Interviewer: The target is a helicase from Vibrionaceae, possibly just one domain of it: MIGRKWTFEVGGKTKDELLLKLSENKISFNAYGILLFMSEHFLTNKKPKNVTVVALRVDELGFEAGAIYSDIIDAAISRGLQLCSLELAVSLRLHHLKQQDGNQITVASRAVFDDVNYPNGFYLRANCEELWLRGYRASDDWVWEADSLFAFVEPRA

The starting minibinder is: QKIKEPYEKLIEALMQMLKALKKSLKEEAESSAYDRERGNDPDDSSNVNDLLKKAIKKLQKELRKLKKEEKKAKKEQKQ

Computed backbone of the complex, before any changes:
């Protein structure tokens, strides 16, 4: 499972420090990504912690024809996986600088608002030699394709 | 001394974000479904516009704070 499981540090950096590192690495945001990053609900942890994240395709979660967001999350949680944080997604972006061009990883995050029009979390995109932190909406009126990658926290066994 | 350089980089990063938000607000007003990412189709563009306007105001406030802090740091460096 090369390029689909990462162990890295989350926390111990302020939001300003994260922004500087993102800028230093030429990582771009789309508008939804900016809304998420600038939200008062984007919280950082003072204490660093190592986390393990795994990316699974929607069909690897049992959905050969694709699935809506809530079904994807329910399937991952039933397997003992956990939702990510916004801070974790930024840390993963900074850890995964060699993301292959054309690749997209949706970081499964707990919603910060109950409003379906608000973006739910970040997805990581590499295209045209650019690395992105982009926001996505998690409304259930969208069917995610079977080959879509979703990232979750894998707790220790 | 070294404090000056982080302020300049932070200000530049925030200005780039502000430019991106203003571009998104303009494109949303001129509107095409094409601007929506896969899995990112907003149901009501007026709600997105309100969020974008709030974010723009917050960024402008942060930029003013940083520019003021940079100016203060430059004065202390000269003394």
């Amino acid at each position: 499972m090369i390029g689909r499981k990462w162990t890295f540090e989350v926390g111990g950096k302020t939001k300003d420090e994260l922004l500087l590192k993102l800028s230093e690495n030429k990582i771009s945001f789309n508008a939804y990504g900016i809304l998420l990053f600038m939200s008062e609900h984007f919280l950082t942890n003072k204490k660093p912690k190592n986390v393990t994240v795994v990316a699974l395709r929607v069909d690897e979660l049992g959905f050969e024809a694709g699935a809506i967001y809530s079904d994807i999350i329910d399937a991952a949680i039933s397997r003992g996986l956990q939702l990510c944080s916004l801070e974790l997604a930024v840390s993963l972006r900074l850890h995964h600088l060699k993301q292959q061009d054309g690749n997209q990883i949706t970081v499964a995050s707990r919603a910060v608002f109950d409003d379906v029009n608000y973006p739910n979390g970040f997805y990581l995109r590499a295209n045209c030699e650019e690395l992105w932190l982009r926001g996505y909406r998690a409304s259930d009126d969208w069917v995610w394709e079977a080959d879509s990658l979703f990232a979750f926290v894998e707790p220790r066994a | 001394q070294k404090i000056k350089e982080p302020y300049e980089k932070l200000i530049e990063a925030l200005m780039q974000m502000l430019k991106a938000l203003k571009k998104s607000l303009k494109e949303e007003a001129e509107s095409s479904a094409y601007d929506r990412e896969r899995g990112n189709d907003p149901d009501d563009s007026s709600n997105v516009n309100d969020l974008l306007k709030k974010a723009i105001k917050k960024l402008q406030k942060e930029l003013r704070k940083l520019k003021k802090e940079e100016k203060k740091a430059k004065k202390e460096q000269k003394q």

Designer: All structures and outcomes here are computed, so real binding may differ.

Interviewer: Take A13V+L59H. In the binder's first helix, A13 rests on target L19; in its third, L59 rests on target M38. Does predicted binding drop?

Designer: Yes, it drops, and the model cannot place the binder reliably. Branched valine may crowd L19, or polar histidine may suit methionine poorly.

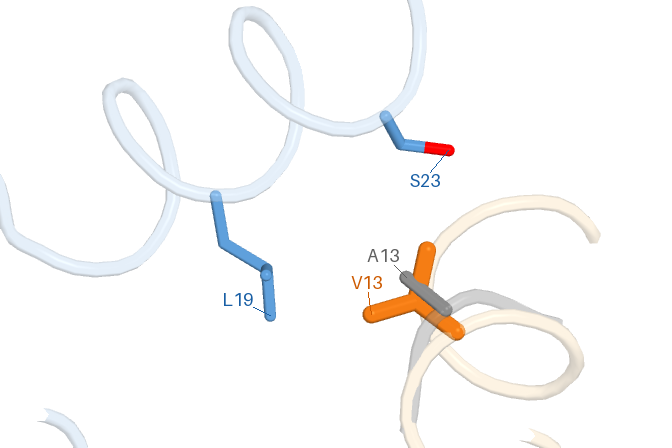
A13V near target L19 and S23, overlaid on the baseline pose, with the old side chain gray, the new one orange and target residues blue. The close-ups each come from a single predicted structure, whose polar contacts are dashed; the text counts only contacts that most of the models share.

Interviewer: Binder loop residues D41 and D44 graze target R137 and N117, respectively. Would D41N+D44F make the binder better?

Designer: Probably not; it looks unchanged. F44 meets target Y32 and N41 brushes target W142, but binder R38 leaves W142. Gain and loss may cancel.

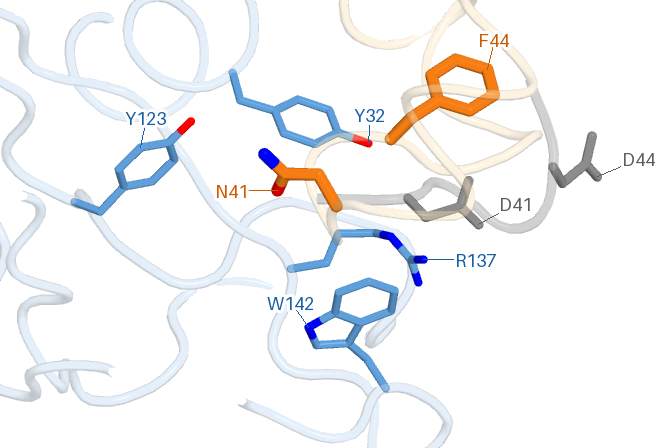
D41N+D44F near target Y32, R137 and W142, with the old binder overlaid on the new pose.

Interviewer: L10, in the first helix, nestles against target D16, L19 and L20. E37, in the second, has no steady partner. How does L10Y+E37W compare with the baseline?

Designer: It probably underperforms. W37 reaches target W142 and binder D44 pairs with target R137, but Y10 loses L19. Binder M17 and N40 also lose target F29 and Y32, respectively. Tyrosine may fit the leucine patch poorly enough to outweigh the gains.

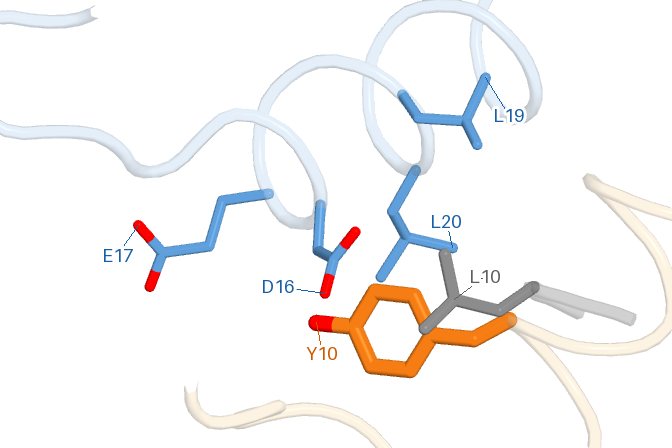
L10Y beside target D16, L19 and L20.

Interviewer: Loop residue N40 touches target Y32 and Y136 and hydrogen-bonds to the backbone of R137. L51, in the third helix, contacts target L35 and Y118. Which binds more strongly, N40D+L51I or the baseline?

Designer: Neither; the predictions look equivalent. D40 has no lasting contact, while I51 keeps both partners and adds target N117. Isoleucine plausibly preserves the hydrophobic fit.

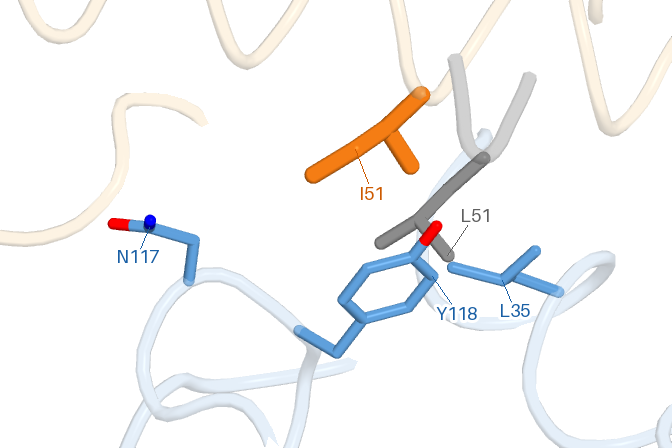
L51I among target L35, N117 and Y118.

Interviewer: R38, in the second helix, lies against target W142 and forms a salt bridge with E145. K58, in the third, hydrogen-bonds to the backbone of target M38. Does R38M+K58F lower predicted binding?

Designer: Yes, and no dependable pose emerges. Neither new side chain can supply the charge or hydrogen bond it replaces, so either could be responsible.

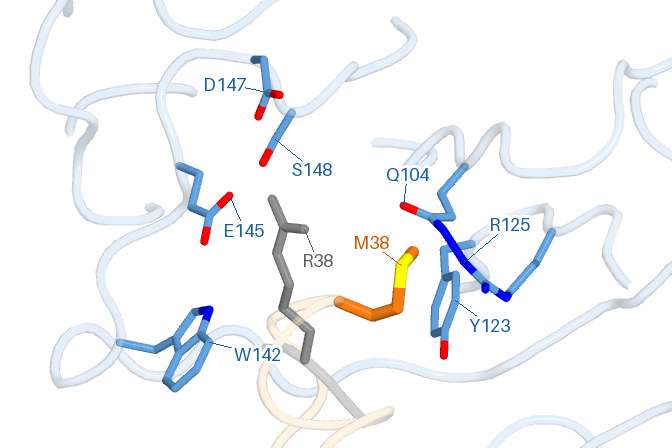
R38M near target W142 and E145.

Interviewer: L10 sits on target D16, L19 and L20, and loop residue P42 just grazes target Y32. Would L10T+P42A help?

Designer: Probably not; it looks worse, with the binder's placement uncertain. Threonine may be too small and polar to cover the leucines, though losing proline could also loosen the loop.

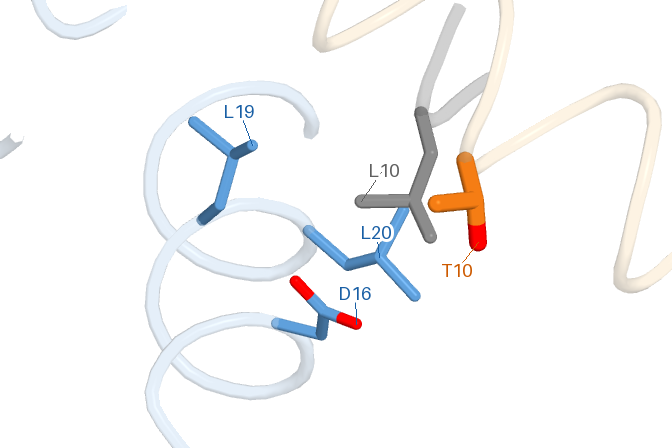
L10T beside target D16, L19 and L20.

Interviewer: Loop residue G39 lightly touches target R137 and W142, and L59 contacts target M38. How does G39K+L59H fare?

Designer: It probably underperforms the baseline, and the docking is unresolved. Both variants containing L59H have fared poorly, which casts suspicion on it. Still, lysine could disturb a turn that needs glycine's flexibility.

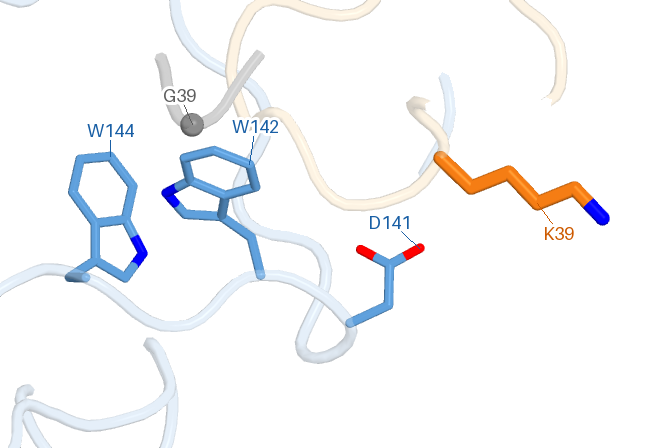
G39K near target D141, W142 and W144, overlaid on the baseline pose.

Interviewer: P42 skims target Y32, and N47, in the third helix, rests against target N117. Rank P42V+N47T against the baseline.

Designer: They look equivalent in the model. V42 brushes target Y32 and R137, and T47 keeps N117, although binder R38 loses target W142. Both positions seem to tolerate these small, branched replacements.

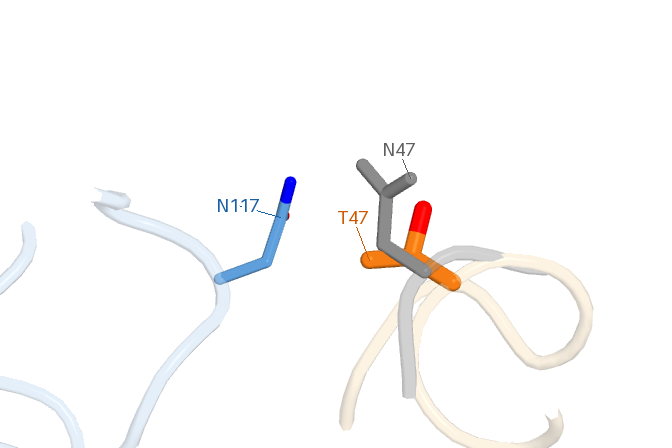
N47T beside target N117.

Interviewer: Now L10Q+N47T, replacing the residues on target D16, L19 and L20 and on target N117. Does binding drop?

Designer: It is predicted to, and no trustworthy pose remains. N47T was tolerated before, so L10Q is the likelier cause. Together with the tyrosine and threonine variants, this suggests the site prefers leucine's shape and nonpolar surface.

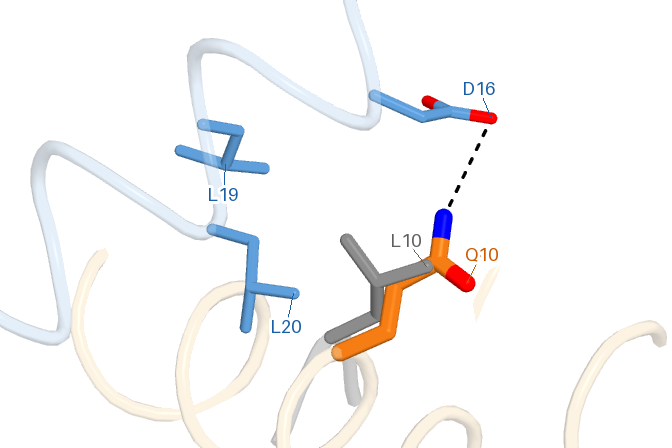
L10Q beside target D16, L19 and L20.

Interviewer: N40 contacts target Y32, Y136 and the R137 backbone, while K53, in the third helix, has no stable partner. Would N40D+K53R be an improvement?

Designer: Probably not; it looks unchanged. D40 only grazes Y32, R53 finds no partner, and binder M17 loses target F29. N40's contacts appear to matter less than they look.

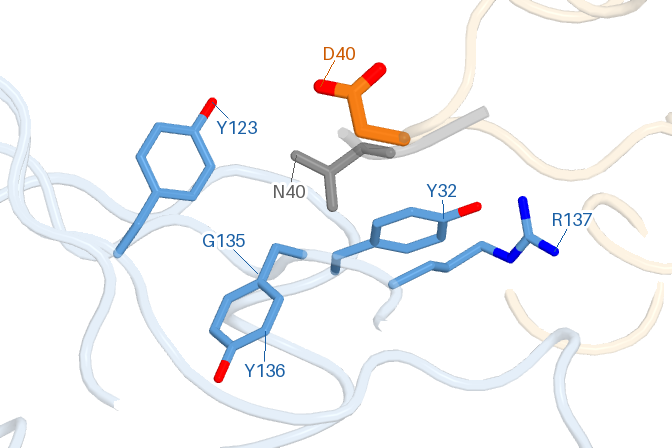
N40D near target Y32, Y136 and R137.

Interviewer: A20, in the first helix, only just reaches target I34, and loop residue D43 makes no steady contact. Evaluate A20T+D43V.

Designer: It is predicted to outperform the baseline by a wide margin, and it becomes the new baseline. T20 settles against I34 and V43 brushes target R137. Threonine may fill a gap, and valine may change the loop's shape or remove an unhelpful charge. Yet binder M17, N40 and N47 lose target F29, Y32 and N117, respectively, so the contacts hardly explain a gain this large. Neither mutation can be credited alone.

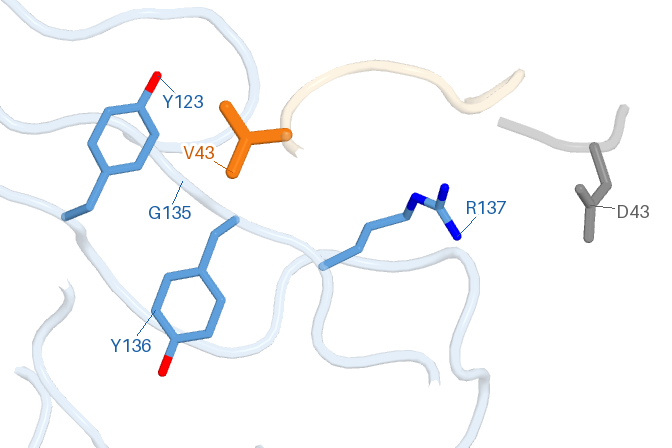
D43V near target Y136 and R137, with the old binder overlaid on the new pose.

Interviewer: M17, in the first helix, now lies against target L19, I34 and M38, and P42 grazes target R137. Which is stronger, M17Y+P42Y or the baseline?

Designer: The baseline is expected to bind more strongly. Y17 trades M38 for target F29, Y42 still only grazes R137, and the binder shifts. Binder L14 picks up M38 while L59 loses it. A rigid ring may fit this hydrophobic patch less well than flexible methionine.

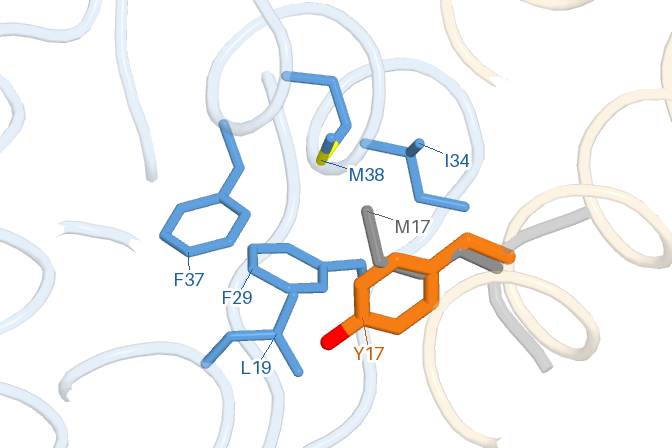
M17Y among target L19, F29, I34 and M38.

Interviewer: Loop residue S45 has no regular partner, and L51 touches target L35 and Y118. Does S45D+L51R reduce predicted binding?

Designer: Yes, it does. R51 keeps Y118 and forms a salt bridge with target D115, but gives up L35. D45 merely brushes target N117. The charge pair may not repay the lost hydrophobic contact.

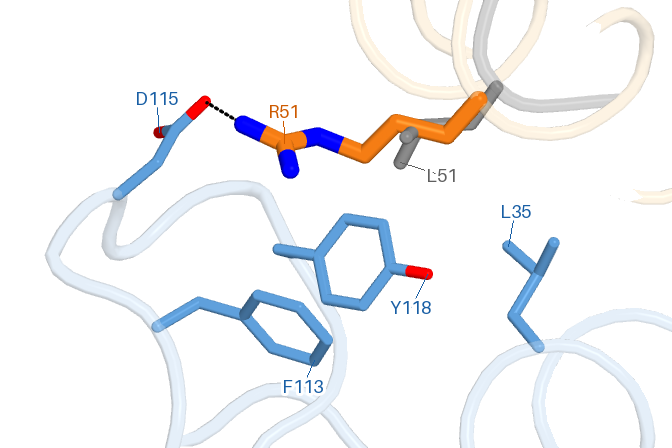
L51R among target L35, F113, D115 and Y118.

Interviewer: L14, in the first helix, contacts target L19, and L51 still sits on target L35 and Y118. Would L14K+L51F make the binder better?

Designer: Probably, yes, and this becomes the baseline. K14 keeps L19 and adds a salt bridge to target D16. F51 keeps both partners and extends to target F113 and D115. Lysine's long stem and charged tip suit a leucine beside an aspartate, while phenylalanine can fill an aromatic pocket without abandoning L35, as arginine did. Either or both could account for the gain.

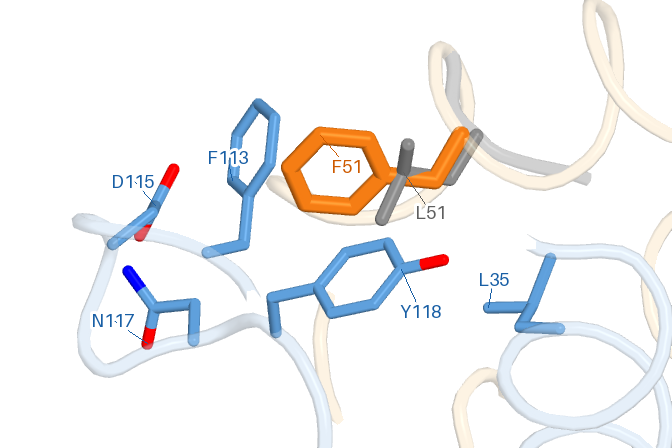
L51F among target L35, F113, D115 and Y118.

Interviewer: In the third helix, A55 lightly touches target L35 and M38, and L59 leans on M38. How does A55M+L59K compare?

Designer: It is predicted to fall far below the baseline, with no reliable placement. Methionine may overfill a tight space, and lysine puts a charge by a hydrophobic partner. Every polar replacement of L59 has come in a poorer variant, though always alongside another mutation.

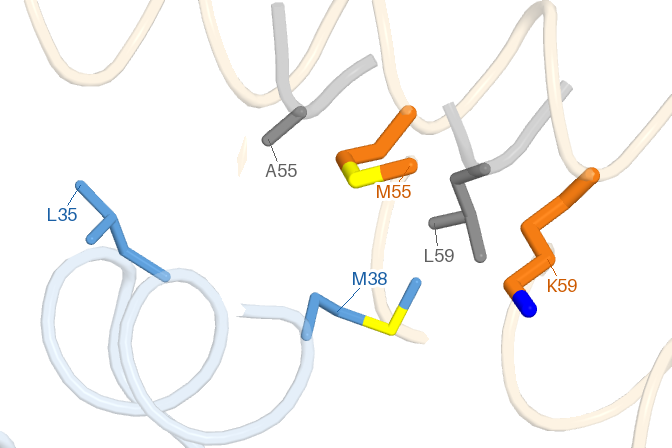
A55M+L59K beside target L35 and M38.

Interviewer: In this baseline, N40 contacts target Y32, Y136 and the R137 backbone, and neighboring D41 skims Y32. Rank N40D+D41E against it.

Designer: They look equivalent in the prediction. Both new residues just brush R137, and binder N47 gains a hydrogen bond to target D115. Again, losing N40's contacts has no evident cost, so the baseline stays.

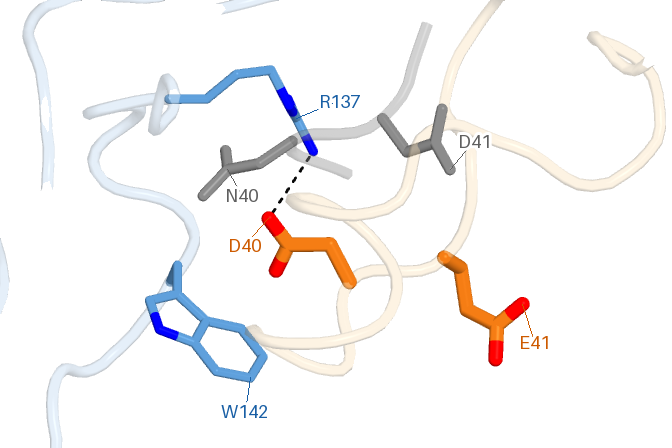
N40D+D41E near target R137 and W142, with the old binder overlaid on the new pose.

Interviewer: Which design comes out best overall?

Designer: The one carrying L14K+A20T+D43V+L51F, which has a confidently modelled interface and is predicted to be far better than the start: QKIKEPYEKLIEAKMQMLKTLKKSLKEEAESSAYDRERGNDPVDSSNVNDFLKKAIKKLQKELRKLKKEEKKAKKEQKQ

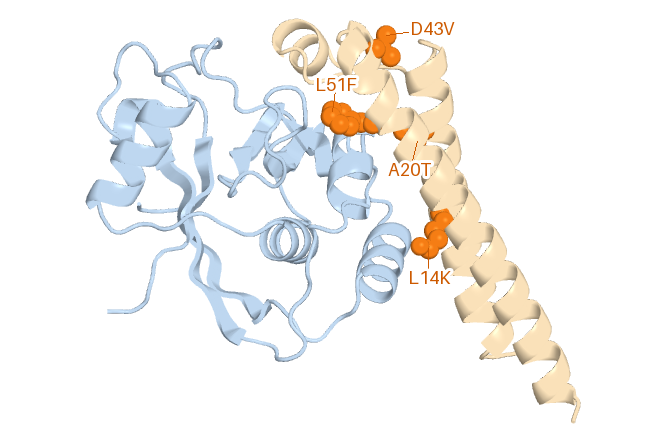
The final complex, with the target pale blue, the binder pale orange and side chains that differ from the start as orange spheres.

Interviewer: What does this target want from a binder?

Designer: The predictions favor hydrophobic coverage with polar contacts around it. On the binder's first helix, that means leucine at 10 against target L19 and L20, small alanine at 13, flexible methionine at 17, and T20 and L21 against target I34. Lysine at 14 can reach target D16.

On the third helix, they favor a hydrophobic residue at 51, with phenylalanine spanning target L35, F113 and Y118 in the best design. V48 covers target Y32 and L52 covers L35, while small A55, K58 and L59 suit the surface around target M38.

Between these helices, the final model has binder Y34 against target Q104 and Y123, D35 paired with target R134, and R38 against target W142 and W144. These aromatic and charged side chains look worth keeping, as does V43, which arrived with the largest gain. Binder positions 40, 41 and 47 seem more forgiving.

The predictions argue against polar replacements at 10 and 59, tyrosine at 10 or 17, extra bulk at 13, 39 or 55, removing the charges at 38 and 58 together, and trading hydrophobic contact at 51 for a salt bridge. All these mutations came in pairs, so the case against any single one remains an inference.